# Reading a minibinder's interface with Lon protease, mutant by mutant

The target was the proteolytic domain of Lon, an ATP-dependent protease, from *Desulforamulus reducens*. The binder was a helical minibinder of 91 residues.

Target sequence: NDEVGTVTGMAWTEVGGDTLVIEVTTYKGTGRMTLTGKLGDVMKESAQAGYSFIRSRAQELGIDQEMFEKWDLHIHIPEGAIPKDGPSAGITMATAMASVLTGRKVRHDIAMTGEITLRGRVLPVGGIKEKVMAAHRAGIKLIILPNDNKKDLEDIPVNIKKQLEFKLVDHIDQVLAIALLE

Starting binder: MSEELKEKAKELLKKVEEVGKERGVKISPETKETLEKYFEIFIDAKEEGLTEDDLDLVEIARRQIKDIEDSVGPNKYIKKLEELLEELEKQ

The site on the target included a pocket lined by W12, S88 and K131, and a largely nonpolar stretch from L123 to G127. Charged target residues lay around them, including D41, E45, D85, R119 and R121. The binder faced this surface with its second and third helices and the loop before helix 2.

Each mutant was compared with its parent, the best design up to that point. All structures and outcomes here were predicted by computation, and none was tested experimentally.

## 1. D53->E and I68->L

The D53->E, I68->L mutant was expected to bind on par with the parent. In helix 3, the binder's D53 had rested against target R121, whereas E53 only grazed target R119 and R121. Position 68 hardly reached target D85 with either side chain. The parent was kept.

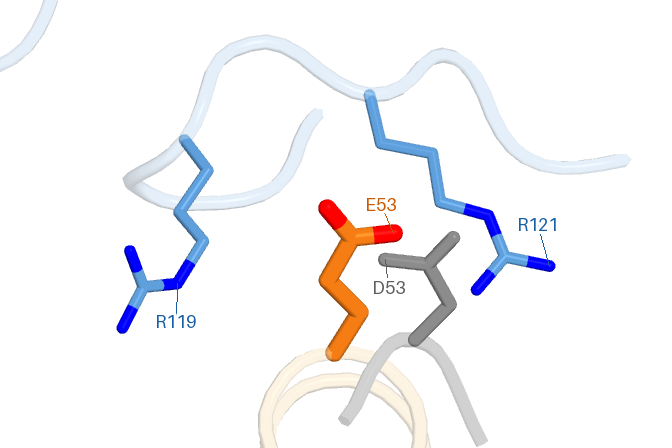
D53->E near target R119 and R121, with the old side chain gray, the new one orange and target residues blue. In every panel, a dashed line is a polar contact in that particular model; only those that persist from model to model count as bonds in the text.

## 2. Y38->W and D70->K

Y38->W and D70->K rendered the binder more potent in the prediction. In helix 2, W38 kept the tyrosine's contacts with target L123 and P124, including the hydrogen bond to the P124 backbone, and also reached target P87 and E115. In helix 3, the previously unengaged position 70 gained a salt bridge with target D41.

The broader ring, the new charge pair or both could have helped. This mutant became the parent.

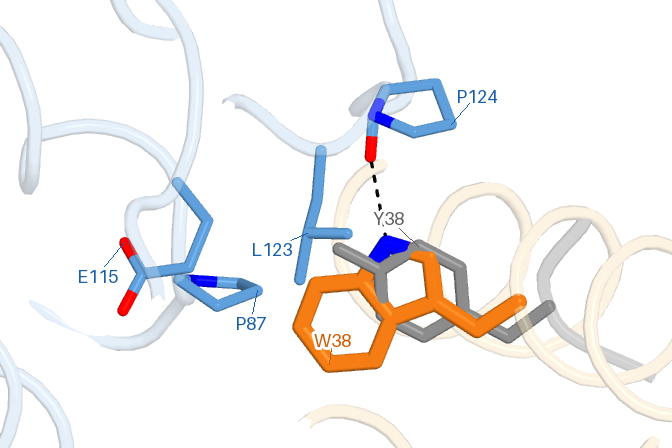
Y38->W with target P87, E115, L123 and P124.

## 3. T31->N and T34->Y

When T31->N and T34->Y were applied, modelled binding weakened sharply. In helix 2, T34 had nestled against target P87 and V125 and hydrogen-bonded to the G126 backbone, while the binder's T31 only brushed the surface. The mutant could not be placed reliably. A tyrosine may have been too bulky for the threonine's niche, though the asparagine could also have contributed.

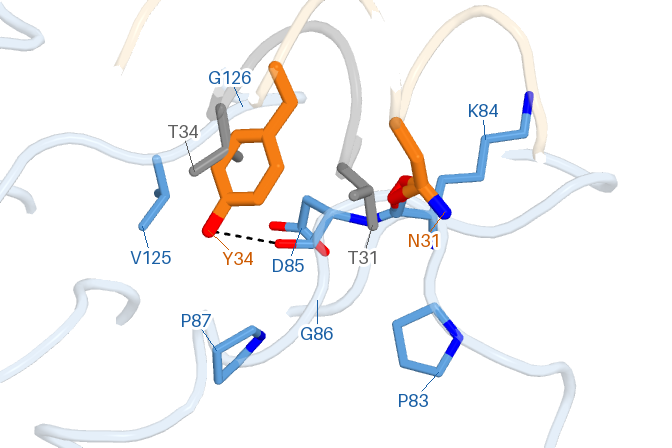
T34->Y and T31->N with target D85, P87, V125 and G126.

## 4. E30->D and E33->N

According to the prediction, the E30->D, E33->N mutant bound worse than the parent. E30, in helix 2, had hydrogen-bonded to target S88 and the W12 backbone and formed a salt bridge with target K131. D30 kept the S88 bond and the salt bridge, but packed less extensively and moved its backbone bond to target G126.

N33 preserved the glutamate's packing and removed a negative charge near target D152. That made the shorter reach of D30 the likelier cause.

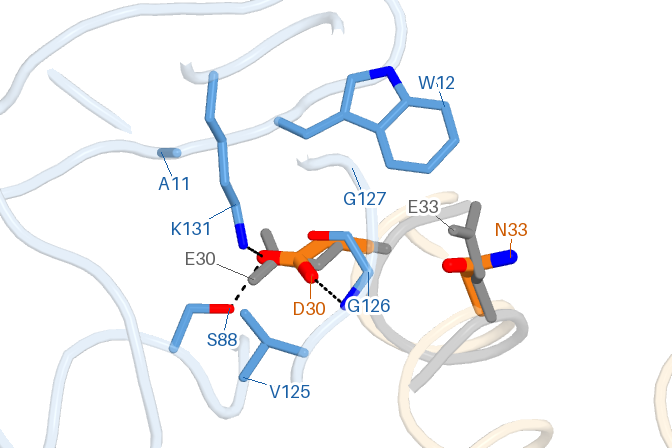
E30->D and E33->N with target W12, S88, G126 and K131.

## 5. E30->P and R63->A

For E30->P with R63->A, the verdict was far weaker predicted binding. No dependable complex emerged, but proline could not have supplied the carboxylate that engaged target S88 and K131. Alanine also removed the long helix 3 side chain that had lain against target E45.

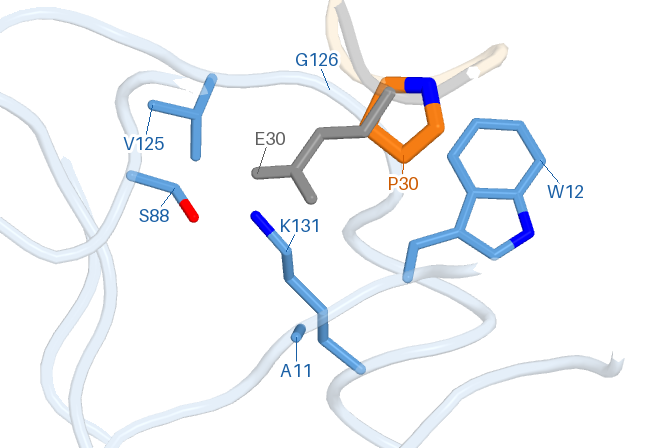
E30->P, laid onto the parent's pose, with target W12, S88 and K131.

## 6. E30->V and D54->K

The E30->V, D54->K mutant was expected to show much weaker binding than the parent. V30 still touched target W12 and G126, but lost the polar bonds to S88 and K131, suggesting that nonpolar contact alone was insufficient here. In helix 3, K54 gave up the aspartate's salt bridge with target R121, another possible cost.

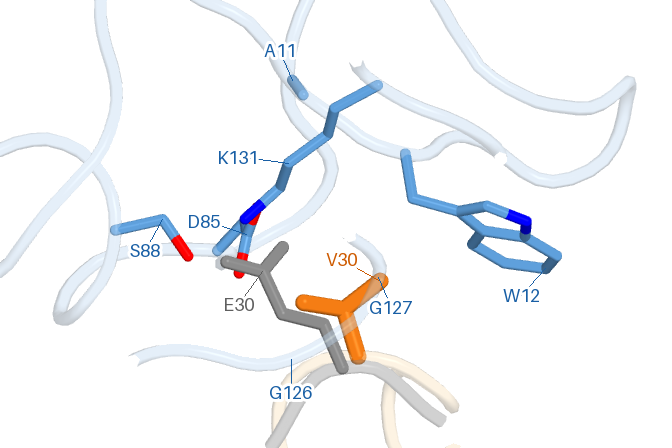
E30->V with target W12, D85, S88, G126 and K131.

## 7. E30->K and E33->K

E30->K and E33->K made the modelled binder far less potent. Both glutamates had lain against target W12 and G126, and the mutant's position was uncertain. Lysine at 33 might have suited nearby target D152, but lysine at 30 would have faced the like charge of target K131.

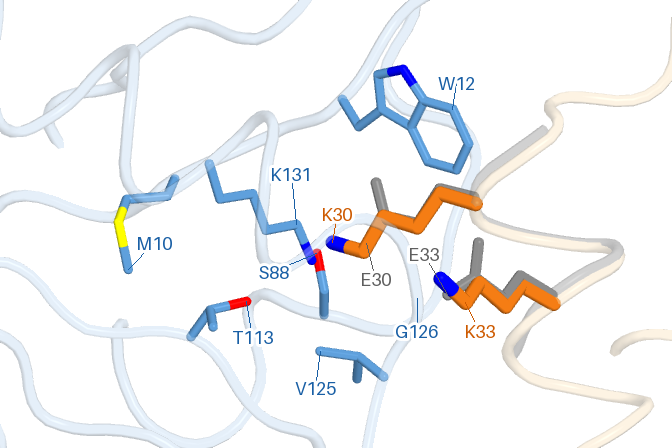
E30->K and E33->K, laid onto the parent's pose, with target W12, S88, G126 and K131.

## 8. S28->N and I60->Q

With S28->N and I60->Q in place, predicted binding fell steeply. The binder's loop residue S28 had only skimmed target W12 and D85, while I60 in helix 3 leaned on target T117. Polar glutamine may have fitted that spot poorly, but without a trustworthy complex the cause remained open.

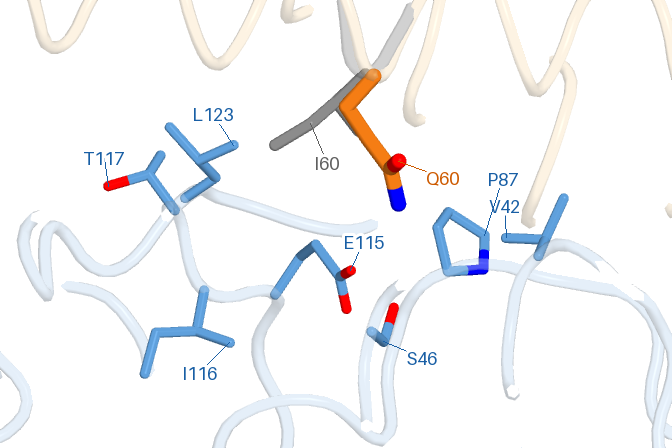
I60->Q, laid onto the parent's pose, with target E115, T117 and L123.

## 9. F42->L and D67->S

The prediction had the F42->L, D67->S mutant binding better than the parent. In helix 3, D67 had touched target V42 while holding a negative charge close to target D85. Neutral S67 contacted target D41 and V42, plausibly relieving that repulsion.

The binder's position 42, in helix 2, made no lasting target contact before or after, though an indirect effect was possible. Binder E30 lost its hydrogen bond to the target's W12 backbone, so that bond seemed dispensable. Both substitutions were carried forward.

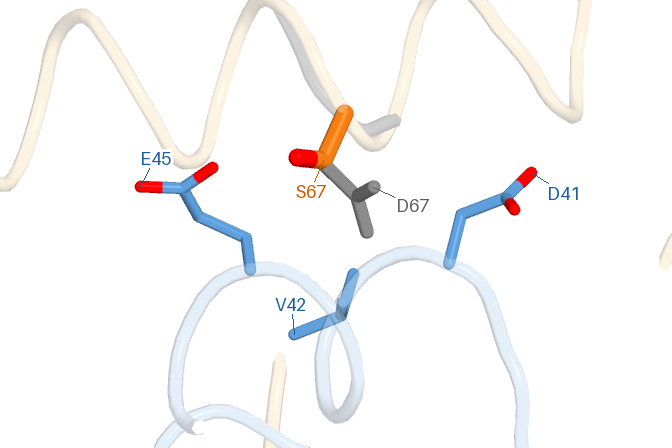
D67->S, with the old binder laid onto the new pose, beside target D41, V42 and E45.

## 10. K37->I and I60->V

For K37->I with I60->V, the upshot was stronger predicted binding. In helix 2, K37 had touched target V125 and formed a salt bridge with D152, and I37 traded these for packing against target P124. The smaller V60 kept contact with target L123 but let go of T117.

Elsewhere, binder Q64 gained a hydrogen bond to the target's D85 backbone, and binder S28 met target P83. Branched nonpolar side chains may have let the helices settle more snugly. This mutant became the parent.

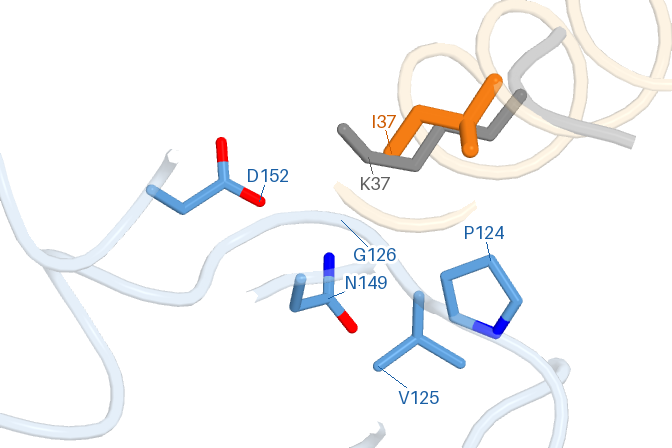
K37->I with target P124, V125 and D152.

## 11. P29->G and W38->V

The P29->G, W38->V mutant was expected to bind far more weakly than the parent. At the start of helix 2, P29 had covered target W12, T13 and E14, whereas glycine scarcely reached W12. V38 lost the tryptophan's contacts with target P87, E115 and L123, along with its bond to the P124 backbone. Either loss could have been costly.

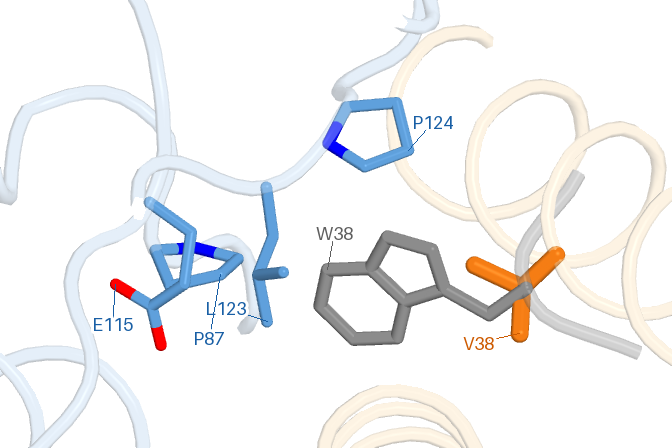
W38->V with target P87, E115, L123 and P124.

## 12. E30->R and E52->D

E30->R and E52->D left the binder much less potent in the prediction, with no reliable placement. Arginine reversed the charge that had paired with target K131, probably the main problem given the earlier results at position 30. Shortening E52 in helix 3 may also have strained its salt bridge with target R119.

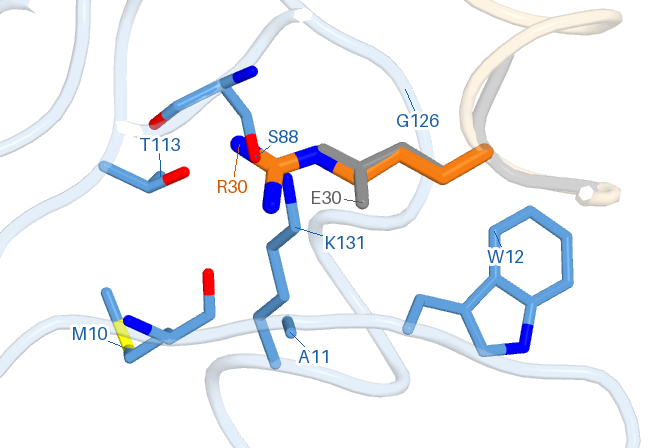
E30->R, laid onto the parent's pose, with target W12, S88 and K131.

## 13. P29->E and E30->K

When P29->E and E30->K were applied, computed binding dropped heavily, and the bound arrangement was unresolved. The pair removed both the proline that had rested on target W12 and the glutamate that engaged target S88 and K131. An acid one position earlier apparently could not compensate, perhaps because neighboring helix residues point in different directions.

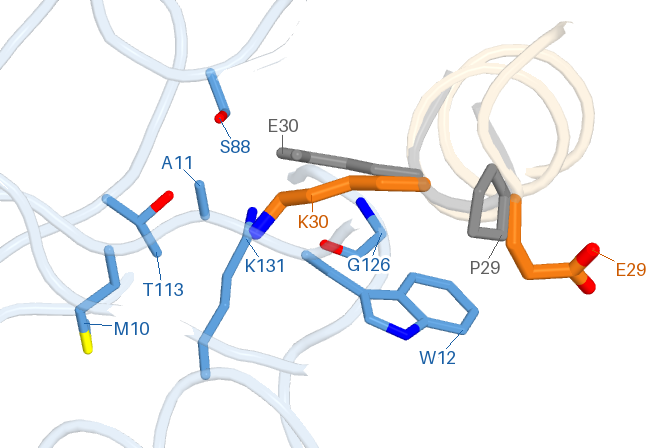
E30->K and P29->E, laid onto the parent's pose, with target W12, S88 and K131.

## 14. K26->H and K70->H

According to the prediction, the K26->H, K70->H mutant bound far worse than the parent. The binder's loop residue K26 had paired with target E14, and its K70 with target D41. No convincing complex was found, but histidine, shorter and mostly uncharged at neutral pH, would probably have sustained neither salt bridge.

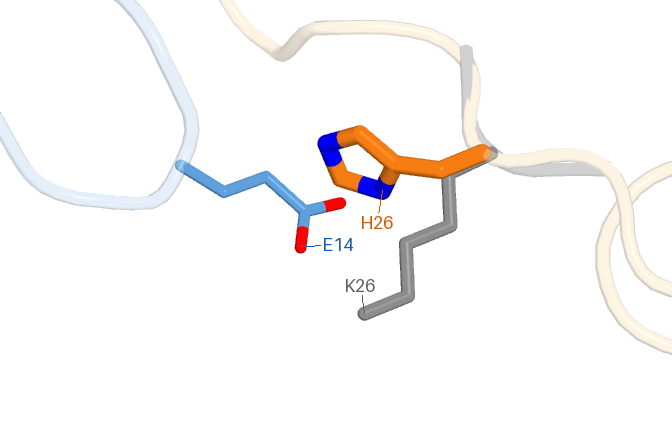
K26->H, laid onto the parent's pose, with target E14.

## 15. D56->E and S67->A

For D56->E with S67->A, the result was much weaker modelled binding. In helix 3, D56 had touched target T117 and paired with R119, while S67 hydrogen-bonded to target D85. Neither replacement held a steady contact, and the binder shifted on the target. The acid's length, the serine's hydroxyl or both seemed to matter.

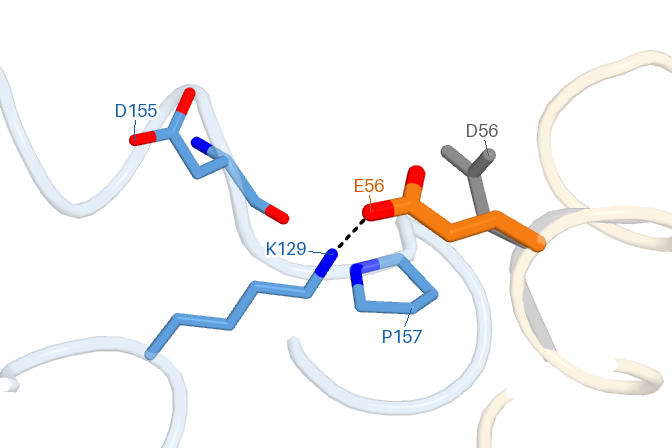
D56->E, with the old binder laid onto the new pose, beside target K129, D155 and P157.

## 16. I41->W and E52->Y

The I41->W, E52->Y mutant was expected to show far weaker binding than the parent, and it could not be positioned with confidence. In helix 2, I41 had sat against target P124, where tryptophan may have been too large. Tyrosine at 52 also removed the charge that had paired with target R119.

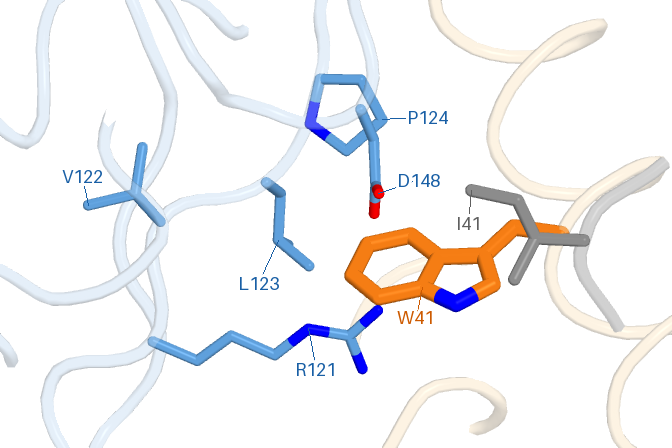
I41->W, laid onto the parent's pose, with target R121, L123, P124 and D148.

## What this target wants from a binder

The best design was mutant 10, carrying K37->I, Y38->W, F42->L, I60->V, D67->S and D70->K. It was predicted to bind far better than the start, with a confidently modelled interface.

Final binder: MSEELKEKAKELLKKVEEVGKERGVKISPETKETLEIWFEILIDAKEEGLTEDDLDLVEVARRQIKSIEKSVGPNKYIKKLEELLEELEKQ

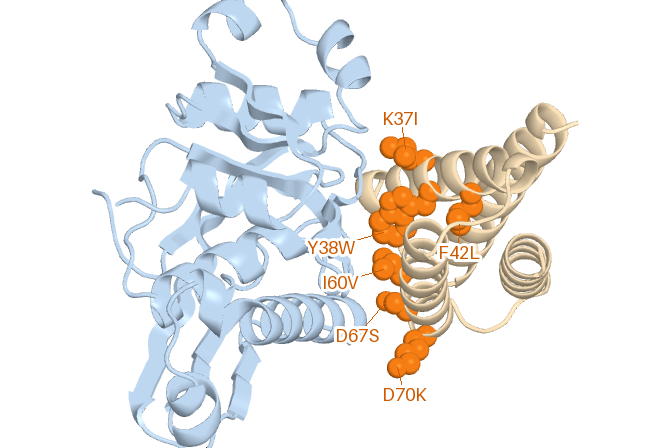
The final complex, with the target pale blue, the binder pale orange and side chains that differ from the start as orange spheres.

The predictions most consistently favored glutamate at binder position 30, reaching target S88 and K131. Every mutant that replaced it fared worse, with the aspartate mutant losing least. Along helix 2, they favored proline at 29 against target W12, a small hydrogen-bonding threonine at 34, and tryptophan at 38 flanked by isoleucines at 37 and 41 around target P124.

On helix 3, the favored design had a compact nonpolar residue at 60 and a neutral serine at 67 beside target D85. Complementary charges ringed the interface: binder E52 and D56 met target R119, while binder K26, R63 and K70 met target E14, E45 and D41, respectively.

Because substitutions came in pairs, these individual preferences remain inferences. Within that limit, the predictions argued against losing the acid at 30, adding bulk at 34 or 41, shrinking 29 and 38, or disturbing the surrounding salt bridges.